An isoleucine at the very end of the target chain was the most distinctive residue of this site, with several side chains of the starting binder gathered around it. The target was a Bacillales protein annotated as an exosporium leader peptide, possibly a single domain of it, and the binder was a 78-residue minibinder.

Target sequence: MAVMMDAITTGIFQVPANNSGGQNDVINILLENPSSKKLTAYLLIEYSTIIDYGVNSPVTPLDPFKITVDAHSTRIHGLSAAFPGSLTDSLYRFLFWGDIDLQEDEEKLSVTILAGTYSTPPSPSPSPKLSFGDASVLFRHENFVKARIQKKEKSEALQCNSITVLKI

Starting binder: GISFSFEIKGGYAIIEYVFGGKPRKIIEIDLNLTDKEIEEKLKNGEIAEIVKRIKEAAKNKDHDATRYYIIELIEKLN

Modelled complex:
């Protein structure tokens, strides 16, 4: 019998279009630590590809992340489109556990999720800019709901070693 | 998609990412390397150019550009 643990989740969502009717290509997950201690959240991203033909599309979990946020600090975790894919070709669900729950207080992490679009200004002038439309806030912490996850997934997040693919 | 975060610690950019459904991976970049040193360590010129852009954007505290070039780097490596 699997042991279940508490988490908070966005539920299933699709990334909305940007203000110009095009695609938002970035999701920023903002974690804020209001406390005087280093806090840790674990993030699981699940997606389900939208299939023209499929009746059921299986849910695919990504490898979870352990995200540590220093005292009185913020940290950003990103989800981006990758060629040839698009964020709008899938449904997503974010799940968090650790030092984060439904109660926003001074001893726990809070989370905000934004959608945005990169643009590159014309040459010669510079650097890519991330812009957020009028309705760029997808979820505030208060929009999250309770969820349950299997303890096995939490154990795997703690035991996974990442492989270094580039070190210079 | 690309799921990632990074931090700058001890003069390094440390990037942790997941590309699609593949296992989680790490990139570490010494931000004190010169452009010449980057070119010497990285034989792929496209990768070297992206890494130089990450260094410059991070040095200028251009957070949008830094994250953008990190995404490009992850795409190129995967």
């Amino acid at each position: 019998m699997a042991v279940m643990m508490d988490a908070i989740t966005t539920g299933i969502f699709q990334v909305p279009a940007n203000n110009s009717g095009g695609q938002n290509d970035v999701i920023n997950i903002l974690l804020e630590n209001p406390s005087s201690k280093k806090l840790t959240a674990y993030l699981l991203i699940e997606y389900s590809t939208i299939i023209d033909y499929g009746v059921n599309s299986p849910v695919t979990p990504l490898d979870p992340f352990k995200i540590t946020v220093d005292a009185h600090s913020t940290r950003i975790h990103g989800l981006s489109a990758a060629f040839p894919g698009s964020l709008t070709d899938s449904l997503y669900r974010f799940l968090f556990w650790g030092d984060i729950d439904l109660q926003e207080d001074e001893e726990k992490l809070s989370v905000t999720i934004l959608a945005g679009t990169y643009s590159t200004p014309p040459s010669p002038s510079p650097s890519p800019k991330l812009s957020f439309g009028d309705a760029s806030v997808l979820f505030r912490h208060e929009n999250f709901v309770k969820a349950r996850i299997q303890k096995k997934e939490k154990s795997e997040a703690l035991q996974c070693n990442s492989i270094t693919v580039l070190k210079i | 998609g690309i799921s990632f975060s990074f931090e700058i610690k001890g003069g390094y950019a440390i990037i942790e990412y997941v590309f699609g459904g593949k296992p989680r991976k790490i990139i570490e970049i010494d931000l004190n390397l010169t452009d010449k040193e980057i070119e010497e360590k990285l034989k792929n010129g496209e990768i070297a150019e992206i890494v130089k852009r990450i260094k410059e954007a991070a040095k200028n505290k251009d957070h949008d550009a830094t994250r953008y070039y990190i995404i490009e780097l992850i795409e190129k490596l995967n």

All structures and outcomes here were computed, so every statement about binding reflects a prediction rather than a measurement.

The binder's first strand paired with the target around Gly78 and Ser80, and its third strand paired with the target's tail, which ends in Ile168. Its last helix lay across the target's Tyr118 and Pro128. Each variant was compared with the parent sequence, the best design up to that point.

Phe4Tyr altered a first-strand residue that packed on the target's Gly78 and made backbone hydrogen bonds to His77 and Gly78. The modelled interface deteriorated. Tyrosine kept these contacts, but binder Glu16 lost its bond to target Ser162, and binder Arg67 left target Ile76. The added hydroxyl may have disturbed nearby packing.

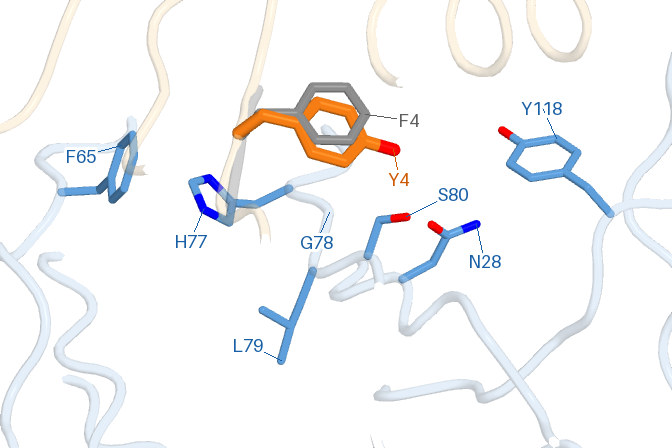
Phe4Tyr beside the target's His77 and Gly78, with the old side chain gray, the new one orange and target residues blue. In every panel, a dashed line is a polar contact in that particular model; some don't hold up in repeat predictions, and the text doesn't count them.

Asp62Glu lengthened a binder loop residue that hydrogen-bonded to the target's Ser127. Predicted affinity was essentially unchanged, and the parent sequence was kept. Glutamate made the same bond, suggesting room for either acid.

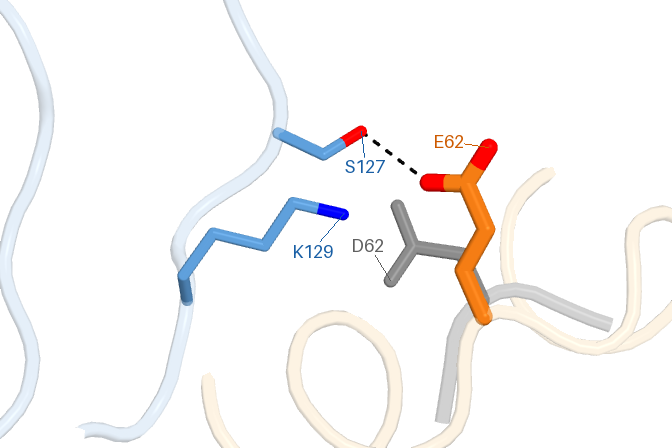
Asp62Glu near the target's Ser127 and Lys129.

In the binder's last helix, Tyr68Leu replaced a ring that packed on the target's Tyr118 and Pro128, at a position with a backbone hydrogen bond to Tyr118. The replacement was expected to reduce affinity. Leucine reached both residues but lost the bond, and it probably covered them less well than a flat ring.

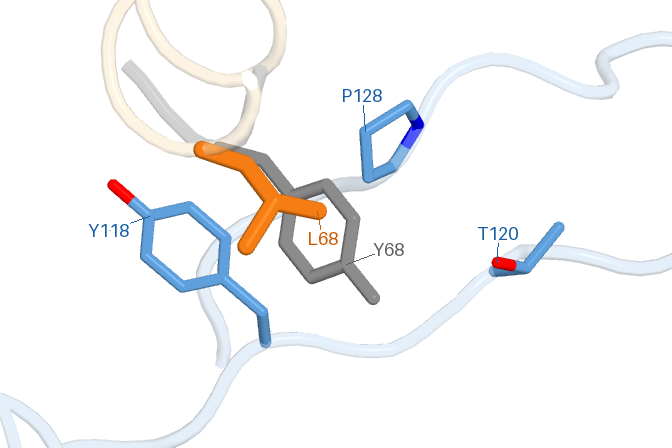
Tyr68Leu with the target's Tyr118, Thr120 and Pro128.

Ile71Ser changed a residue of the same helix that rested on the target's Ser80. Predicted affinity decreased. Serine hardly reached Ser80, and binder Phe4 lost its packing on target Gly78. Binder Arg24 gained a salt bridge to target Asp63, but this apparently could not make up for the missing nonpolar bulk.

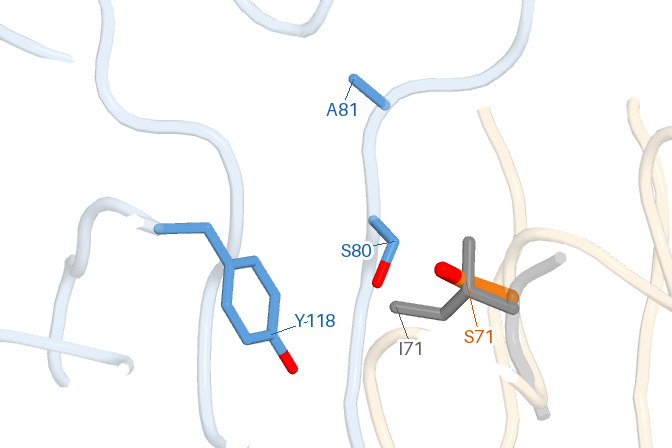
Ile71Ser near the target's Ser80 and Ala81.

Phe6Val+Arg67Lys combined replacements of a strand residue that grazed the target's Arg75 and a helix residue that packed on its Ile76. The modelled interface deteriorated. Valine remained marginal, and lysine only brushed the target's Asn28, Ile76 and Tyr118. Lost packing was a plausible cause, though this variant could not separate the two replacements.

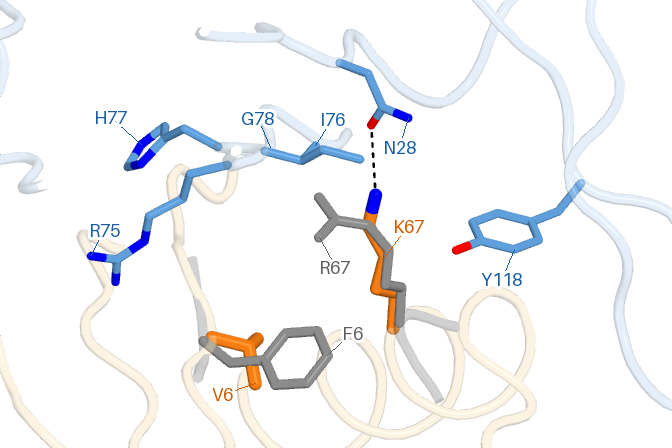
Phe6Val+Arg67Lys with the target's Asn28, Arg75, Ile76 and Tyr118.

Arg24Glu+Asp64Leu involved two well-connected binder residues. Arg24, in a loop, packed on the target's Phe65 and hydrogen-bonded to Asp63, Pro64, Cys160 and Ser162. Asp64, in the last helix, packed on the target's Lys129 and Leu130 and bonded to Tyr118 and Leu130. Predicted affinity decreased sharply, and the binder could no longer be placed reliably. An acid near the target's Asp63 or the loss of the polar group at binder position 64 could have been responsible.

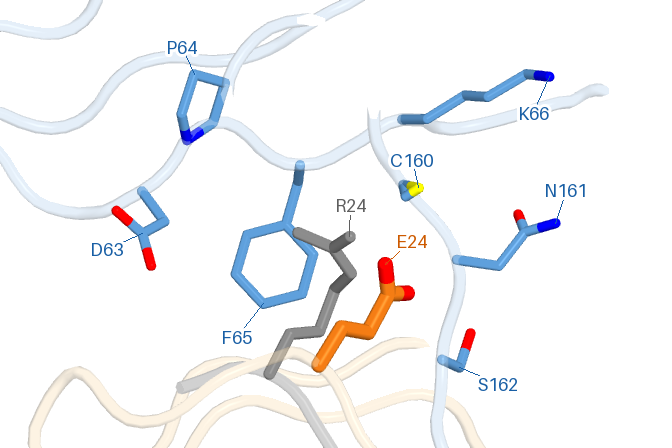
Arg24Glu near the target's Asp63, Pro64, Phe65 and Ser162.

Ser5Arg+Lys22Gly replaced a first-strand serine lying against the target's His77 and a loop lysine at the fringe of its Asp63. The pair was expected to reduce affinity. Arginine bonded to the backbone of target Lys66 but brought its positive charge close to target Arg75. Repulsion may have outweighed a new salt bridge between binder Glu7 and Arg75, although the glycine could also have contributed.

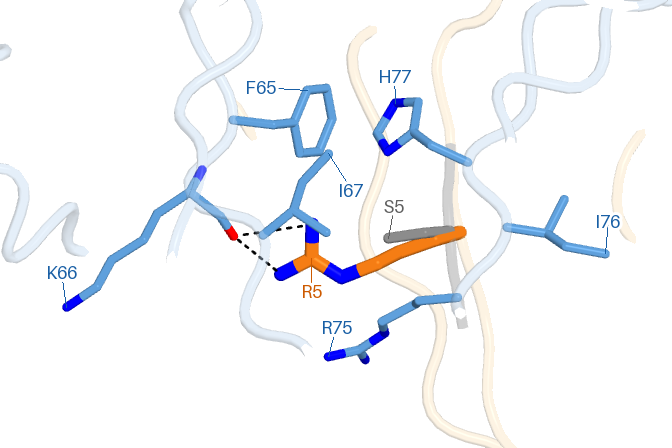
Ser5Arg with the target's Lys66, Arg75 and His77.

Tyr68Ser put a small polar residue where the binder's ring met the target's Tyr118 and Pro128. The modelled interface deteriorated severely, leaving no trustworthy model of the complex. Tyrosine, leucine and serine thus formed a descending series, suggesting that this patch needed broad coverage.

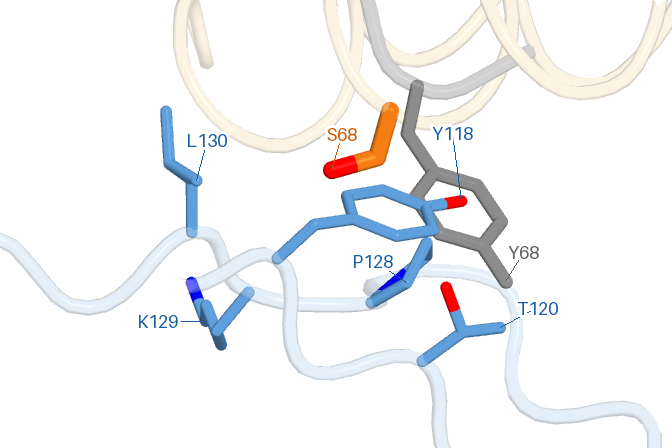
Tyr68Ser with the target's Tyr118, Thr120 and Pro128.

Arg67Lys, now alone, shortened the binder side chain that packed on the target's Ile76. Predicted affinity decreased. Lysine gave up that packing and hydrogen-bonded to target Asn28, which was apparently a poor exchange. This replacement could therefore have accounted for the earlier result with Phe6Val.

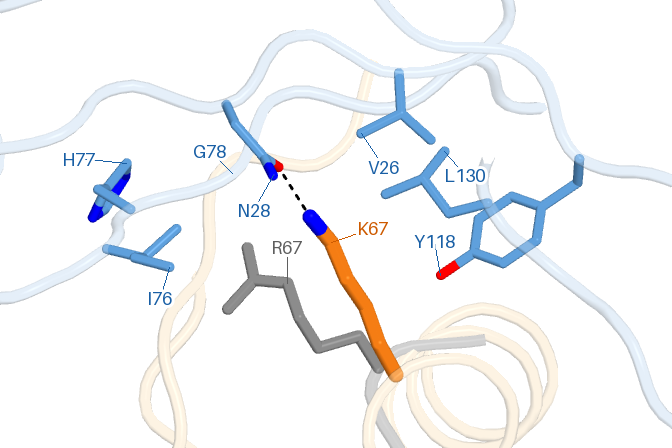
Arg67Lys among the target's Asn28, Ile76 and Tyr118.

Ser5Asn placed an amide at the binder position that lay against the target's His77. The modelled interface improved, and this variant became the parent sequence. Asparagine kept the packing and hydrogen-bonded to both Arg75 and His77 of the target, while binder Ile71 and Glu72 gained contact with target Phe83. A neutral amide can donate and accept hydrogen bonds, which probably suited this basic neighborhood better than arginine had.

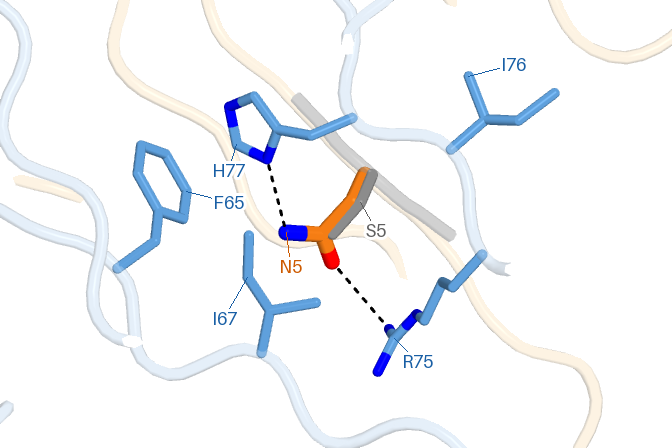
Ser5Asn beside the target's Arg75 and His77.

Phe4Leu removed the binder ring that lay over the target's Gly78. Predicted affinity stayed about level, and the replacement was not adopted. Leucine kept the backbone pairing with Gly78 but lost the packing there and the bond to target His77. Since leucine was tolerated and tyrosine was not, nonpolar character seemed to matter more than a ring.

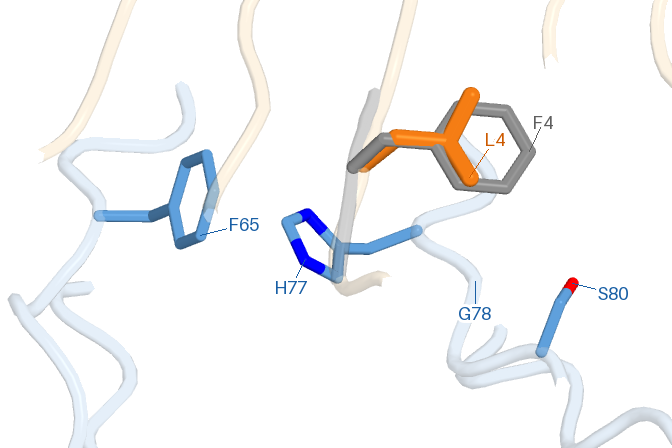
Phe4Leu near the target's His77 and Gly78.

Glu75Ser shortened a residue near the end of the binder's last helix, which packed on the target's Ala82 and Phe83 and bonded to the Phe83 backbone. This was expected to enhance affinity and was carried forward. Serine kept both interactions with Phe83 while releasing Ala82. No contact was gained, so the benefit may have come from removing a flexible, charged side chain from a nonpolar surface.

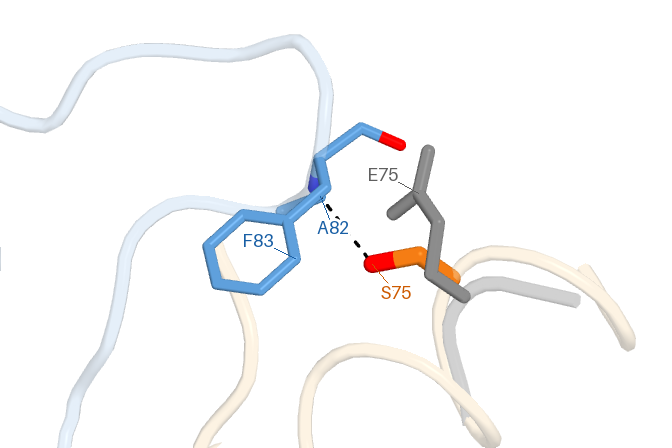
Glu75Ser beside the target's Ala82 and Phe83.

Asp62Glu+Arg67Lys revisited the binder residues that bonded to the target's Ser127 and packed on its Ile76. The modelled interface deteriorated. Glutamate kept the Ser127 bond, lysine again turned to target Asn28, and binder Glu28 lost a salt bridge to target Lys167. The earlier single replacements pointed to lysine as the likelier cause.

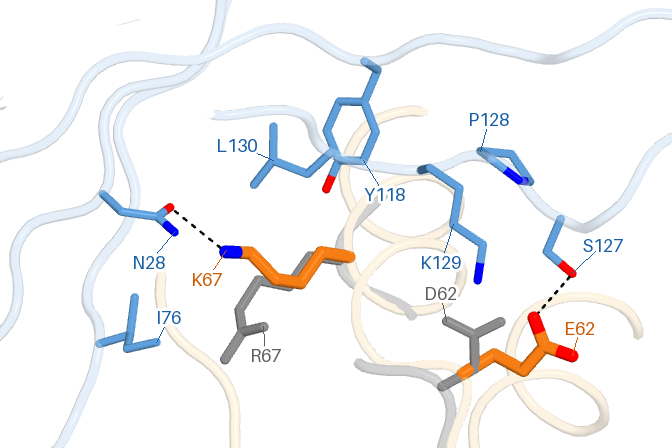
Asp62Glu+Arg67Lys with the target's Asn28, Ile76 and Ser127.

Ser3Tyr enlarged a first-strand residue that packed on the target's Phe65 and hydrogen-bonded to His77. Predicted affinity decreased steeply. Tyrosine reached the target's Ile45, Phe65 and Leu79 but lost the His77 bond. Binder Asn5 also lost its bond to target Arg75, and binder Arg24 left target Asp63, suggesting that the ring displaced its surroundings.

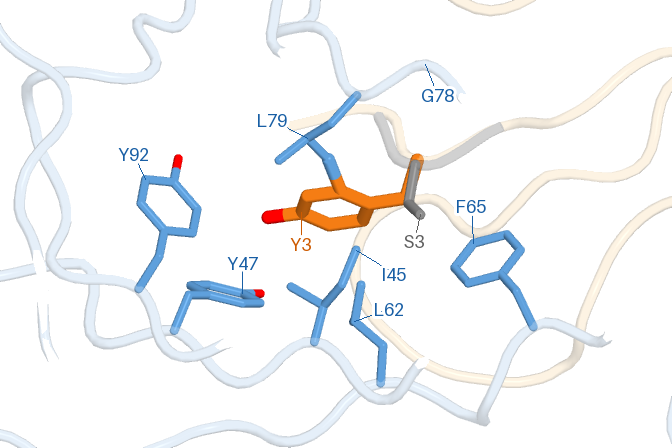
Ser3Tyr among the target's Ile45, Phe65 and Leu79.

Gly1Leu+Arg67Gln changed the binder's first residue, which scarcely met the target's Ser80, and the arginine that packed on its Ile76. Predicted affinity increased, and both replacements entered the parent sequence. Leucine settled among the target's Tyr47, Leu62, Leu79 and Tyr92. Glutamine hydrogen-bonded to target Asn28 and Tyr118 and packed on the latter, while binder His63 took up contact with Ile76. Filling a hydrophobic pocket could explain the gain, as could an amide engaging Tyr118 more fully than lysine had, but neither replacement was tested alone.

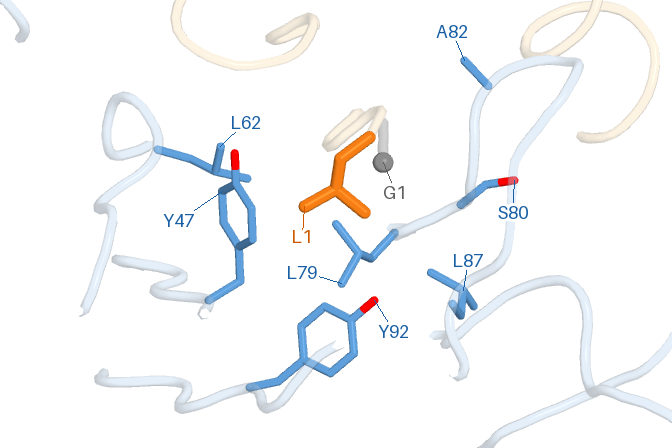
Gly1Leu among the target's Tyr47, Leu62, Leu79 and Tyr92.

Ser3His introduced a polar ring where the binder's serine met the target's Phe65 and His77. It was expected to reduce affinity greatly. Histidine kept the His77 bond and packed on the target's Ile45, Leu62, Phe65, His77 and Leu79, but binder Val18 lost contact with Leu62. As with tyrosine, the extra contacts probably reflected crowding, since keeping the hydrogen bond was not enough.

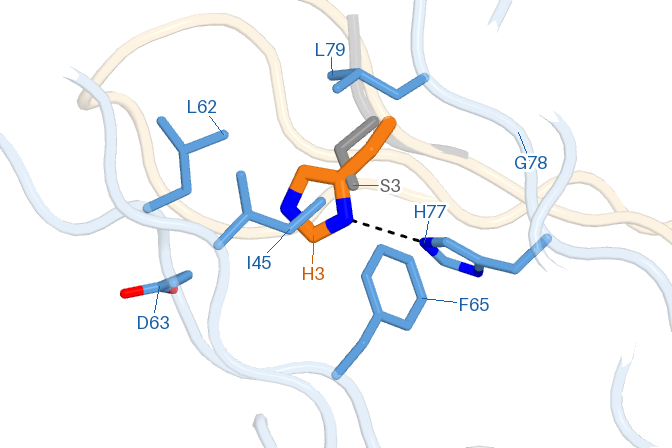
Ser3His among the target's Ile45, Leu62, Phe65, His77 and Leu79.

The best design overall carried Gly1Leu+Ser5Asn+Arg67Gln+Glu75Ser. Its complex was modelled with confidence, and its predicted affinity was far above that of the starting binder.

Final binder: LISFNFEIKGGYAIIEYVFGGKPRKIIEIDLNLTDKEIEEKLKNGEIAEIVKRIKEAAKNKDHDATQYYIIELISKLN

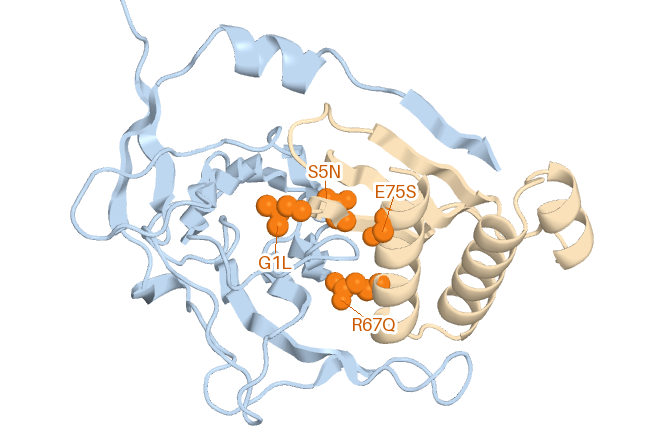
The whole final complex, with the target pale blue, the binder pale orange and the side chains that differ from the start as orange spheres.

For this target, the predictions favored a binder that paired backbones with the target's Gly78, Ser80, Leu166 and Ile168 and surrounded the terminal isoleucine with largely nonpolar side chains, although that cluster was never varied. Along the binder's first strand, they favored a small serine at position 3, a nonpolar residue at 4 and a neutral amide at 5, facing target Arg75 and His77. Leucine at binder position 1, in the pocket by target Tyr47 and Tyr92, was favored together with glutamine at 67, beside target Asn28 and Tyr118.

In the binder's last helix, the models preferred tyrosine at 68 over target Tyr118 and Pro128, nonpolar bulk at 71, and a short serine at 75 against target Phe83. Binder Arg24 and Asp64 were best retained, while position 62 accepted either acid. The predictions argued against rings at binder position 3, tyrosine at 4, lysine at 67, smaller residues at 68 or 71 and, less certainly, a positive charge beside the target's Arg75.